The starting design is a 63-residue helical minibinder that rests its first two helices against a largely helical face of its target, an ASCH domain-containing protein from Actinomycetes.

Target sequence: MTRRYPIVRHRELWPSLPWRALRRRPPVAGADQILVYRTGRDAYTAGLSDTTLAARASAVSVVDLSRDVGLVLAWSLAARDSALDFPVRVTYRCTVVDPVAVVRARGTEAVSDTRRFLARDGRPSALDRACAPGDERDLHEALTTLVTARLARGSVPGVRVLADVEVGPADLHATEA

Starting binder: SRRRRRELFEEFKPKVKPVFQFFKRNGFSDGDAVDAIKWLWFIIFDDEDDEMLDKALEEIASE

Modelled complex:
Amino acid sequence: MTRRYPIVRHRELWPSLPWRALRRRPPVAGADQILVYRTGRDAYTAGLSDTTLAARASAVSVVDLSRDVGLVLAWSLAARDSALDFPVRVTYRCTVVDPVAVVRARGTEAVSDTRRFLARDGRPSALDRACAPGDERDLHEALTTLVTARLARGSVPGVRVLADVEVGPADLHATEA
Amino acid sequence: SRRRRRELFEEFKPKVKPVFQFFKRNGFSDGDAVDAIKWLWFIIFDDEDDEMLDKALEEIASE
Repeated sequence: MTRRYPIVRHRELWPSLPWRALRRRPPVAGADQILVYRTGRDAYTAGLSDTTLAARASAVSVVDLSRDVGLVLAWSLAARDSALDFPVRVTYRCTVVDPVAVVRARGTEAVSDTRRFLARDGRPSALDRACAPGDERDLHEALTTLVTARLARGSVPGVRVLADVEVGPADLHATEA
Repeated sequence: SRRRRRELFEEFKPKVKPVFQFFKRNGFSDGDAVDAIKWLWFIIFDDEDDEMLDKALEEIASE
């Protein structure tokens, strides 16, 4: 997973050097993007290309405003009393709704960073007994409830996150992470 | 704020309880249910040592 989201690019316009600093050009916003200019210690302004803001800004971030940016997490859960596994997938759909909040918070690793997959050694052994083959609906309800509970707390400043949980029928080679 | 955090917790705990009950209905001990939920939480959200989750599960298991 190498997509940069929700901040696509960040540029310091006045690099701190002990000698003469050259002012960098602000980046250009593409389709479905907006610029967030840092104009003070905790002062940010969102906009498109604006030479007046760029002249005053110390930094500019490019924020992706695309609707429903998808991130997929997939793994498997062992079925009770079986050699079968349930394939599980969580699809996140993300939309930036407040690009200033995003930049002020300095990004949102929680939505785009899946660097920690559990090795088998960390899985609770009891979890293999959660559901028998054929109980995919009950497992789906439990996982959906858990995801909904987490997202209701609010997790990512300035980003609306929707999640969809899928649980497939138990199978011998359901999912490889 | 302390008041906002308490309001979030009071809304959060009842939403976690059905997941705990799912594991209990499937023969999990209280400890096994807590461990299962924390593992799922880690896998799904990459979130270890979540203080609000830990507190919610401790209270639910004590009921």

The binder's second helix sets Trp39, Leu40, Ile43 and Ile44 into a hydrophobic patch that includes target Trp75, Leu77, Leu127 and Leu146. Its first helix runs alongside, from target Arg153 to Ala130. All structures and outcomes here come from computer prediction, with no experiment behind them. Each mutant is built on and compared with the best design so far, called the reference.

## Mutant 1: N26D

Binder Asn26 ends the first helix, hydrogen-bonding to target Arg80 and touching Ala130. Aspartate is predicted to impair binding severely, leaving no reliable pose. Its charge may be unwelcome near target Asp135 and Asp138.

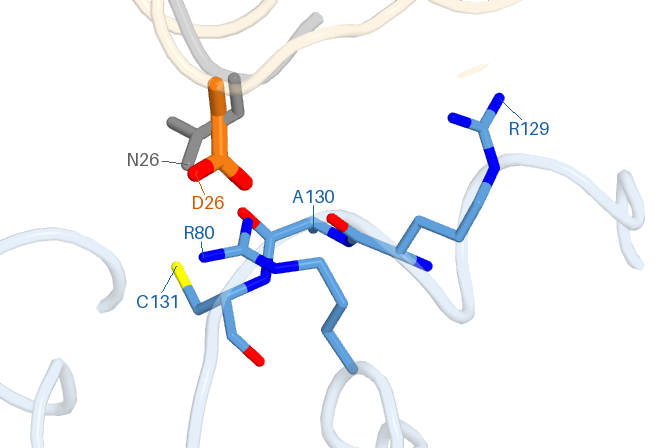
N26D overlaid on the reference pose near Arg80 and Ala130, with the old side chain gray, the new one orange and target residues blue. Here and below, any dashes link polar atoms that lie close in one sampled model; some don't hold up in repeat predictions, and the text doesn't count them.

## Mutant 2: F12W+D32L

Binder Phe12 lies against target Ala149 and Arg153, while binder Asp32 touches target Ala126 and pairs with Arg129. This mutant is expected to be a much weaker binder. It cannot be placed with confidence, and either change could be responsible.

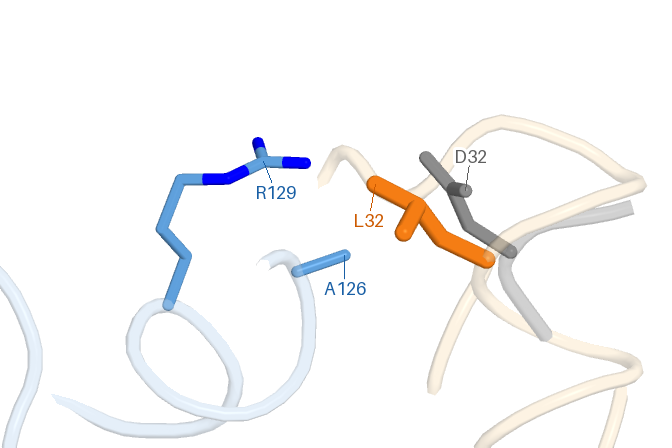
D32L overlaid on the reference pose beside target Ala126 and Arg129.

## Mutant 3: G27D

Gly27, in the loop after the binder's first helix, has no steady target contact. Replacing it is predicted to impair binding greatly, and no dependable pose emerges. The turn may need a backbone shape that glycine adopts more easily.

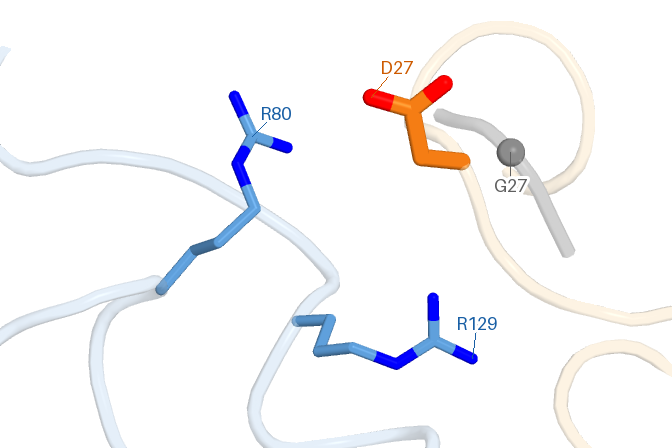
G27D overlaid on the reference pose near target Arg80 and Arg129.

## Mutant 4: K15Y+F42A

Binder Lys15 leans on target Ala149 and Ala152, whereas binder Phe42 makes no lasting contact. A much weaker binder is expected from the pair. With the placement uncertain, contacts cannot explain the loss.

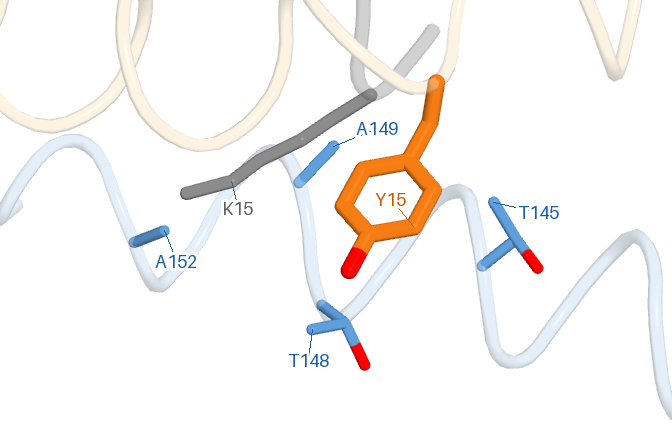
K15Y overlaid on the reference pose by target Ala149 and Ala152.

## Mutant 5: F28L

The binder's loop residue Phe28 covers target Ala126, Arg129 and Ala130. Leucine is predicted to improve binding, and this mutant becomes the reference. Leu28 keeps both alanine contacts. Binder Phe23 gains target Ala130 and binder Phe42 gains Ala119, though binder Phe22 loses Leu139. The smaller side chain may let its neighbors settle closer.

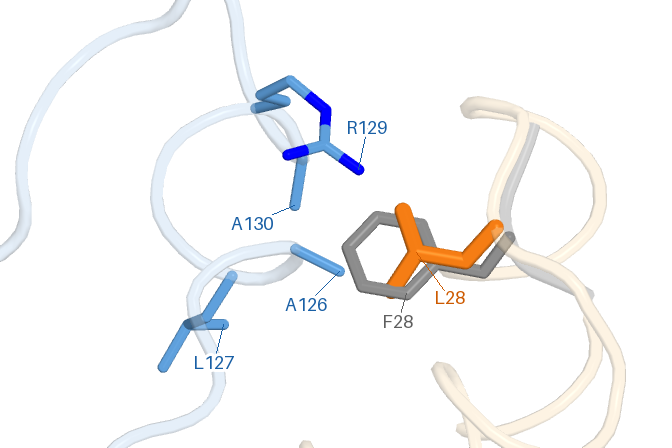
F28L beside target Ala126, Arg129 and Ala130.

## Mutant 6: F12E

Binder Phe12 still rests on target Ala149 and Arg153. Glutamate is predicted to impair binding sharply. No trustworthy pose remains, suggesting that a charge complementary to arginine cannot replace the ring's packing.

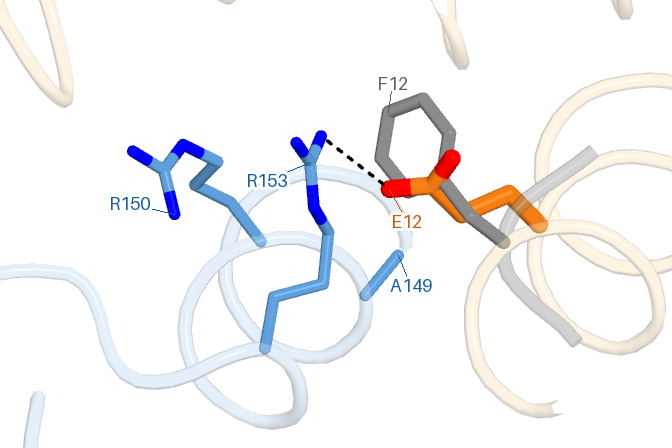
F12E with target Ala149, Arg150 and Arg153.

## Mutant 7: F45D

Phe45, ending the binder's second helix, contacts target Val147 and Arg150. The mutant is expected to be a weaker binder. Asp45 forms a salt bridge with Arg150 but gives up Val147, and the lost hydrophobic cover probably outweighs the new pairing.

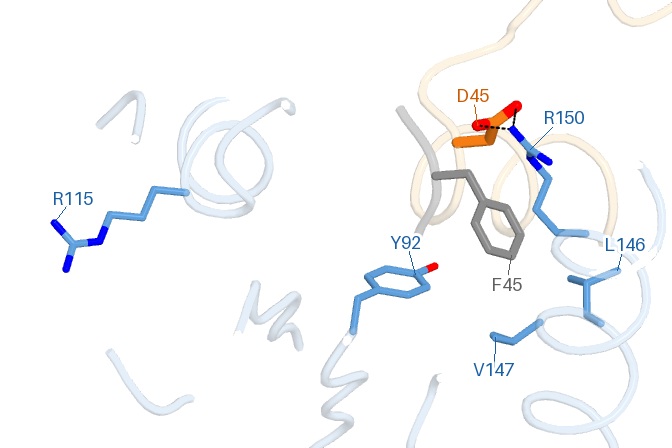
F45D next to target Val147 and Arg150.

## Mutant 8: D50Q

From a binder loop, Asp50 makes a salt bridge with target Arg153. With glutamine there, a far weaker binder is expected. The pose becomes uncertain, plausibly because the charge pair secures this end of the interface.

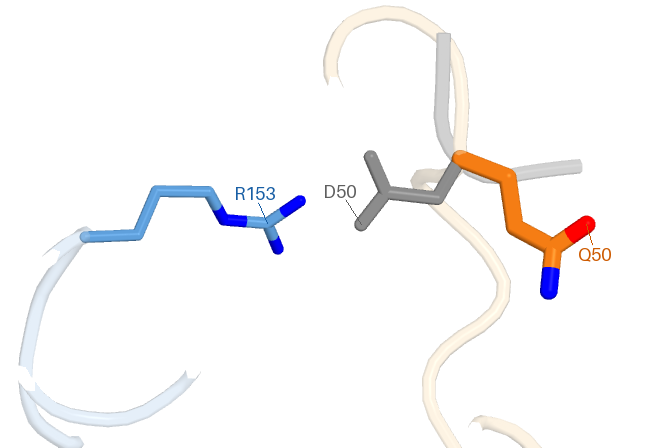
D50Q near target Arg153.

## Mutant 9: I37G

Ile37, in the binder's second helix, only grazes target Leu146. The change is predicted to impair binding heavily, with no convincing placement. Glycine probably destabilizes the helix or removes packing within the binder.

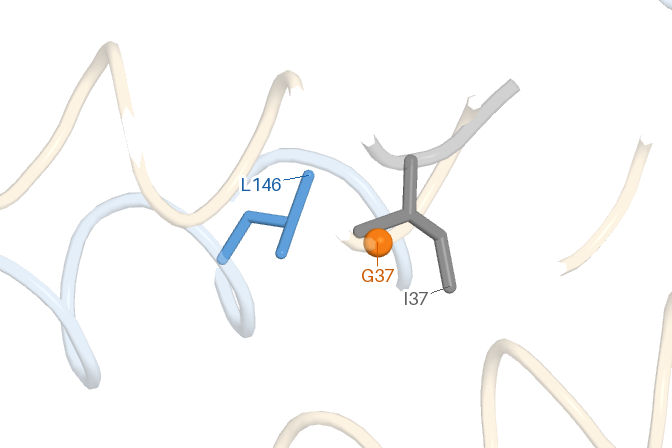
I37G overlaid on the reference pose near target Leu146.

## Mutant 10: V19I

Val19, on the binder's first helix, nestles against target Ala142, Thr145 and Leu146. Isoleucine is expected to make a much weaker binder. No reliable pose is found, so the site may lack room for even one more carbon.

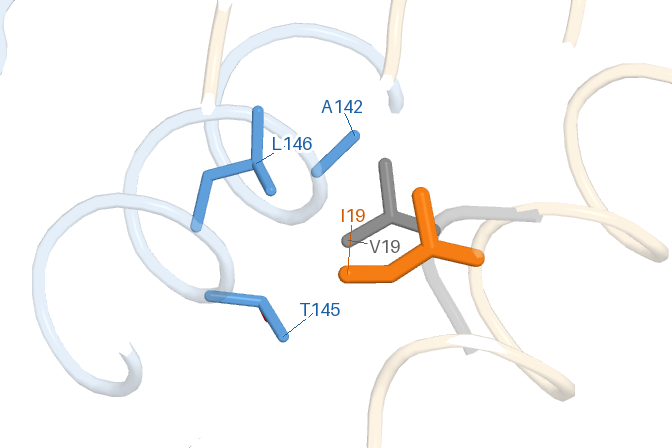
V19I overlaid on the reference pose against target Ala142, Thr145 and Leu146.

## Mutant 11: I43L

Binder Ile43 touches target Trp75 and Ala119. Swapping it for its isomer is predicted to impair binding. Leu43 keeps Trp75 but trades Ala119 for target Leu73, hinting that isoleucine's branching fits this spot better.

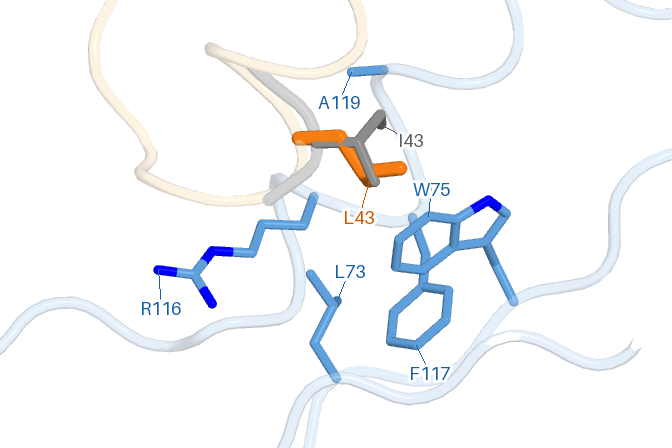
I43L among target Leu73, Trp75 and Ala119.

## Mutant 12: F12Y+D32F

Binder Phe12 meets target Ala149 and Arg153, and binder Asp32 now touches only target Ala126. Together the changes are predicted to impair binding severely. The pose is unresolved and neither change is isolated, although the result echoes the earlier losses at position 12.

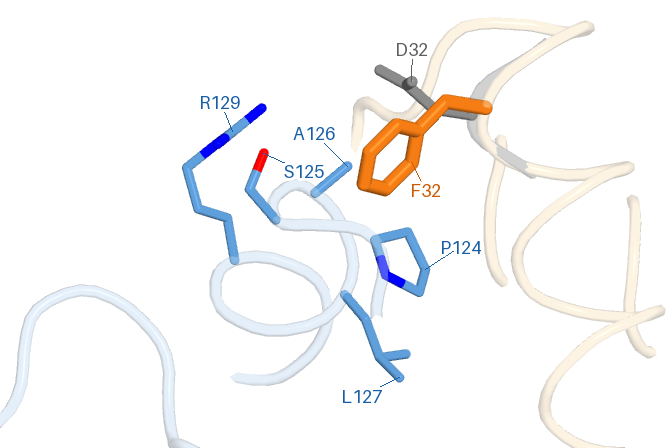
D32F overlaid on the reference pose near target Ala126 and Arg129.

## Mutant 13: L8I+D46E

Binder Leu8 contacts target Arg153, and binder Asp46, in a loop, contacts target Arg115. A weaker binder is expected. Both contacts survive and Glu46 adds a hydrogen bond to the Arg115 backbone, while binder Phe42 loses target Ala119. These shifts offer no clear explanation.

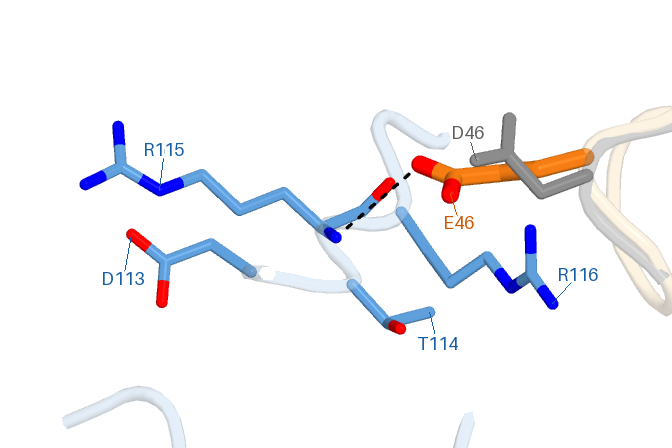
D46E beside target Thr114 and Arg115.

## Mutant 14: A36S

Ala36, in the binder's second helix, just brushes target Pro124 and Leu127. Serine is predicted to improve binding and is carried forward. Both Ser36 and binder Leu40 now sit against Leu127. No hydrogen bond to the target appears, so a snugger fit is the likelier reason.

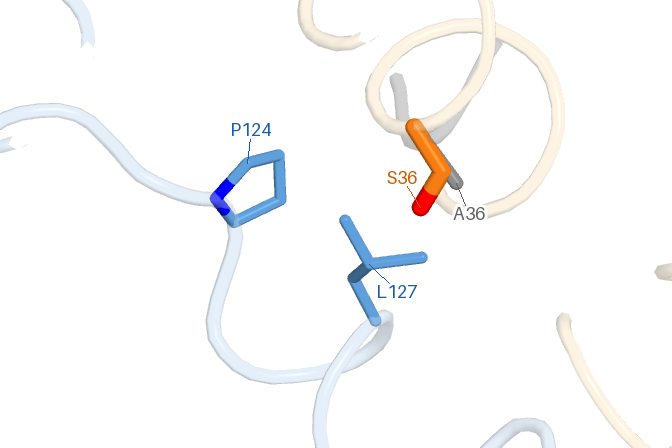
A36S with target Pro124 and Leu127.

## Mutant 15: I44L+D47E

Binder Ile44 touches target Trp75 and makes a backbone hydrogen bond to Tyr92, while binder Asp47 pairs with target Arg150. The mutant is expected to be a stronger binder, and both changes join the reference. Leu44 retains its contacts and reaches target Leu146 and Val147. Glu47 keeps the salt bridge and also lies along Arg150. Fuller packing by either could explain the gain.

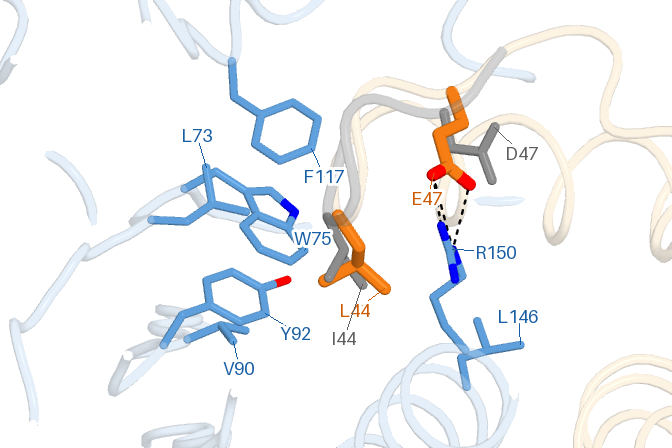
I44L+D47E among target Trp75, Tyr92, Leu146 and Arg150.

## Mutant 16: F12E+K15L

Binder Phe12 and Lys15 share target Ala149, and the ring also covers Arg153. This combination is predicted to impair binding greatly. Leu15 holds on to Ala149, while Glu12 exchanges its packing for a salt bridge with Arg153. Since F12E alone fares badly too, the missing ring is the likely cause.

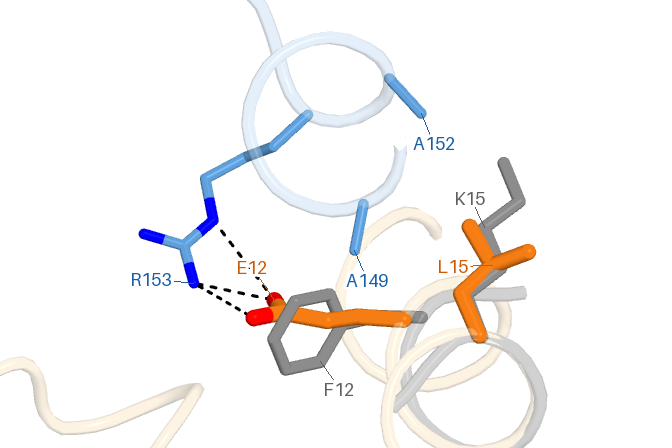
F12E+K15L facing target Ala149, Ala152 and Arg153.

## Mutant 17: N26R+D35A+F42L+D46G

Binder Asn26, Asp35 and Asp46 touch target Ala130, Pro124 and Phe117 respectively, and binder Phe42 skims Phe117. The set is predicted to improve binding and becomes the reference.

Arg26 hydrogen-bonds to the Ala130 backbone and forms salt bridges with target Asp135 and Asp138. Ala35 keeps Pro124, Leu42 settles on Phe117, and Gly46 makes only glancing contacts. Binder Ile43 also gains a backbone hydrogen bond to target Thr114. Matching arginine to an acidic patch is an appealing explanation, but no single change can take the credit.

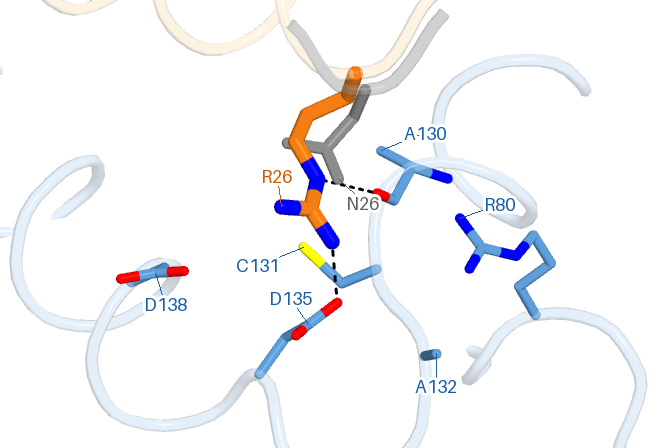
N26R with target Ala130, Asp135 and Asp138.

## Mutant 18: L8E

Leu8, early in the binder's first helix, now scarcely reaches target Arg153. Predicted binding is essentially unchanged, so the reference stays. Glu8 has no steady target contact, consistent with a peripheral position.

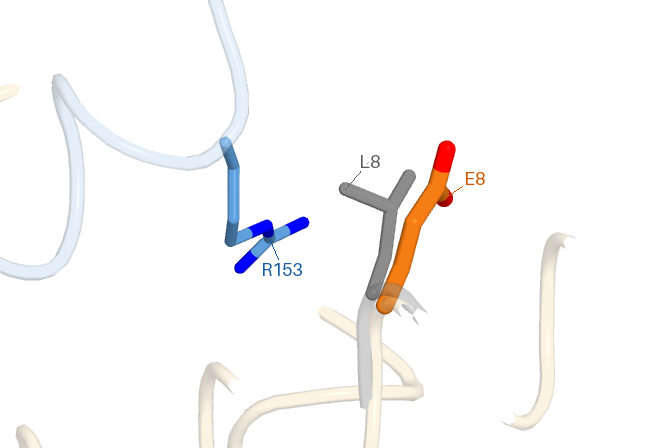
L8E near target Arg153.

## What the predictions favor

The best design is mutant 17, which carries N26R+F28L+D35A+A36S+F42L+I44L+D46G+D47E. Its interface is confidently modelled, and it is expected to be a far stronger binder than the starting design.

Best binder: SRRRRRELFEEFKPKVKPVFQFFKRRGLSDGDAVASIKWLWLILFGEEDDEMLDKALEEIASE

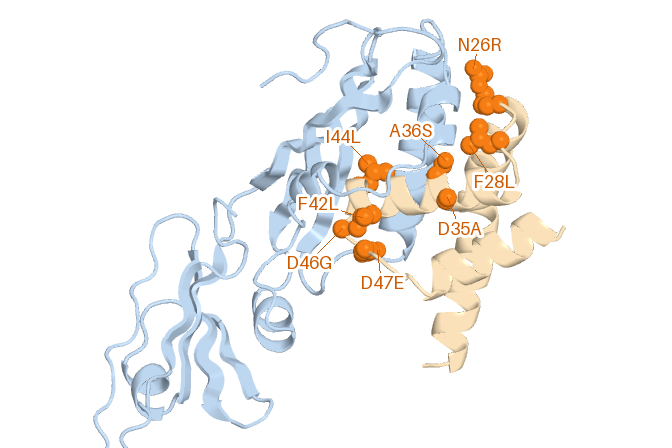
The whole complex, with the target pale blue, the binder pale orange and side chains that differ from the start as orange spheres.

The predictions favor a hydrophobic center built from binder Trp39, Leu40, Trp41, Ile43, Leu44 and Phe45, flanked by Phe12, Val19, Phe22 and Phe23. Shape matters as well: the binder does better with valine at 19, leucine at 28, serine at 36 and isoleucine at 43 than with the alternatives tried.

Around the rim, they favor complementary charges. Binder Glu47, Glu48 and Asp50 meet target Arg150, Arg120 and Arg153 respectively, and binder Arg26 meets target Asp135 and Asp138.

They argue against trading the binder's rings at 12 or 45 for acids, even when a salt bridge forms, and against aspartate at 26 or a neutral glutamine at 50. They also favor keeping binder Gly27 and Ile37, which hardly contact the target but probably support the fold that presents the interface.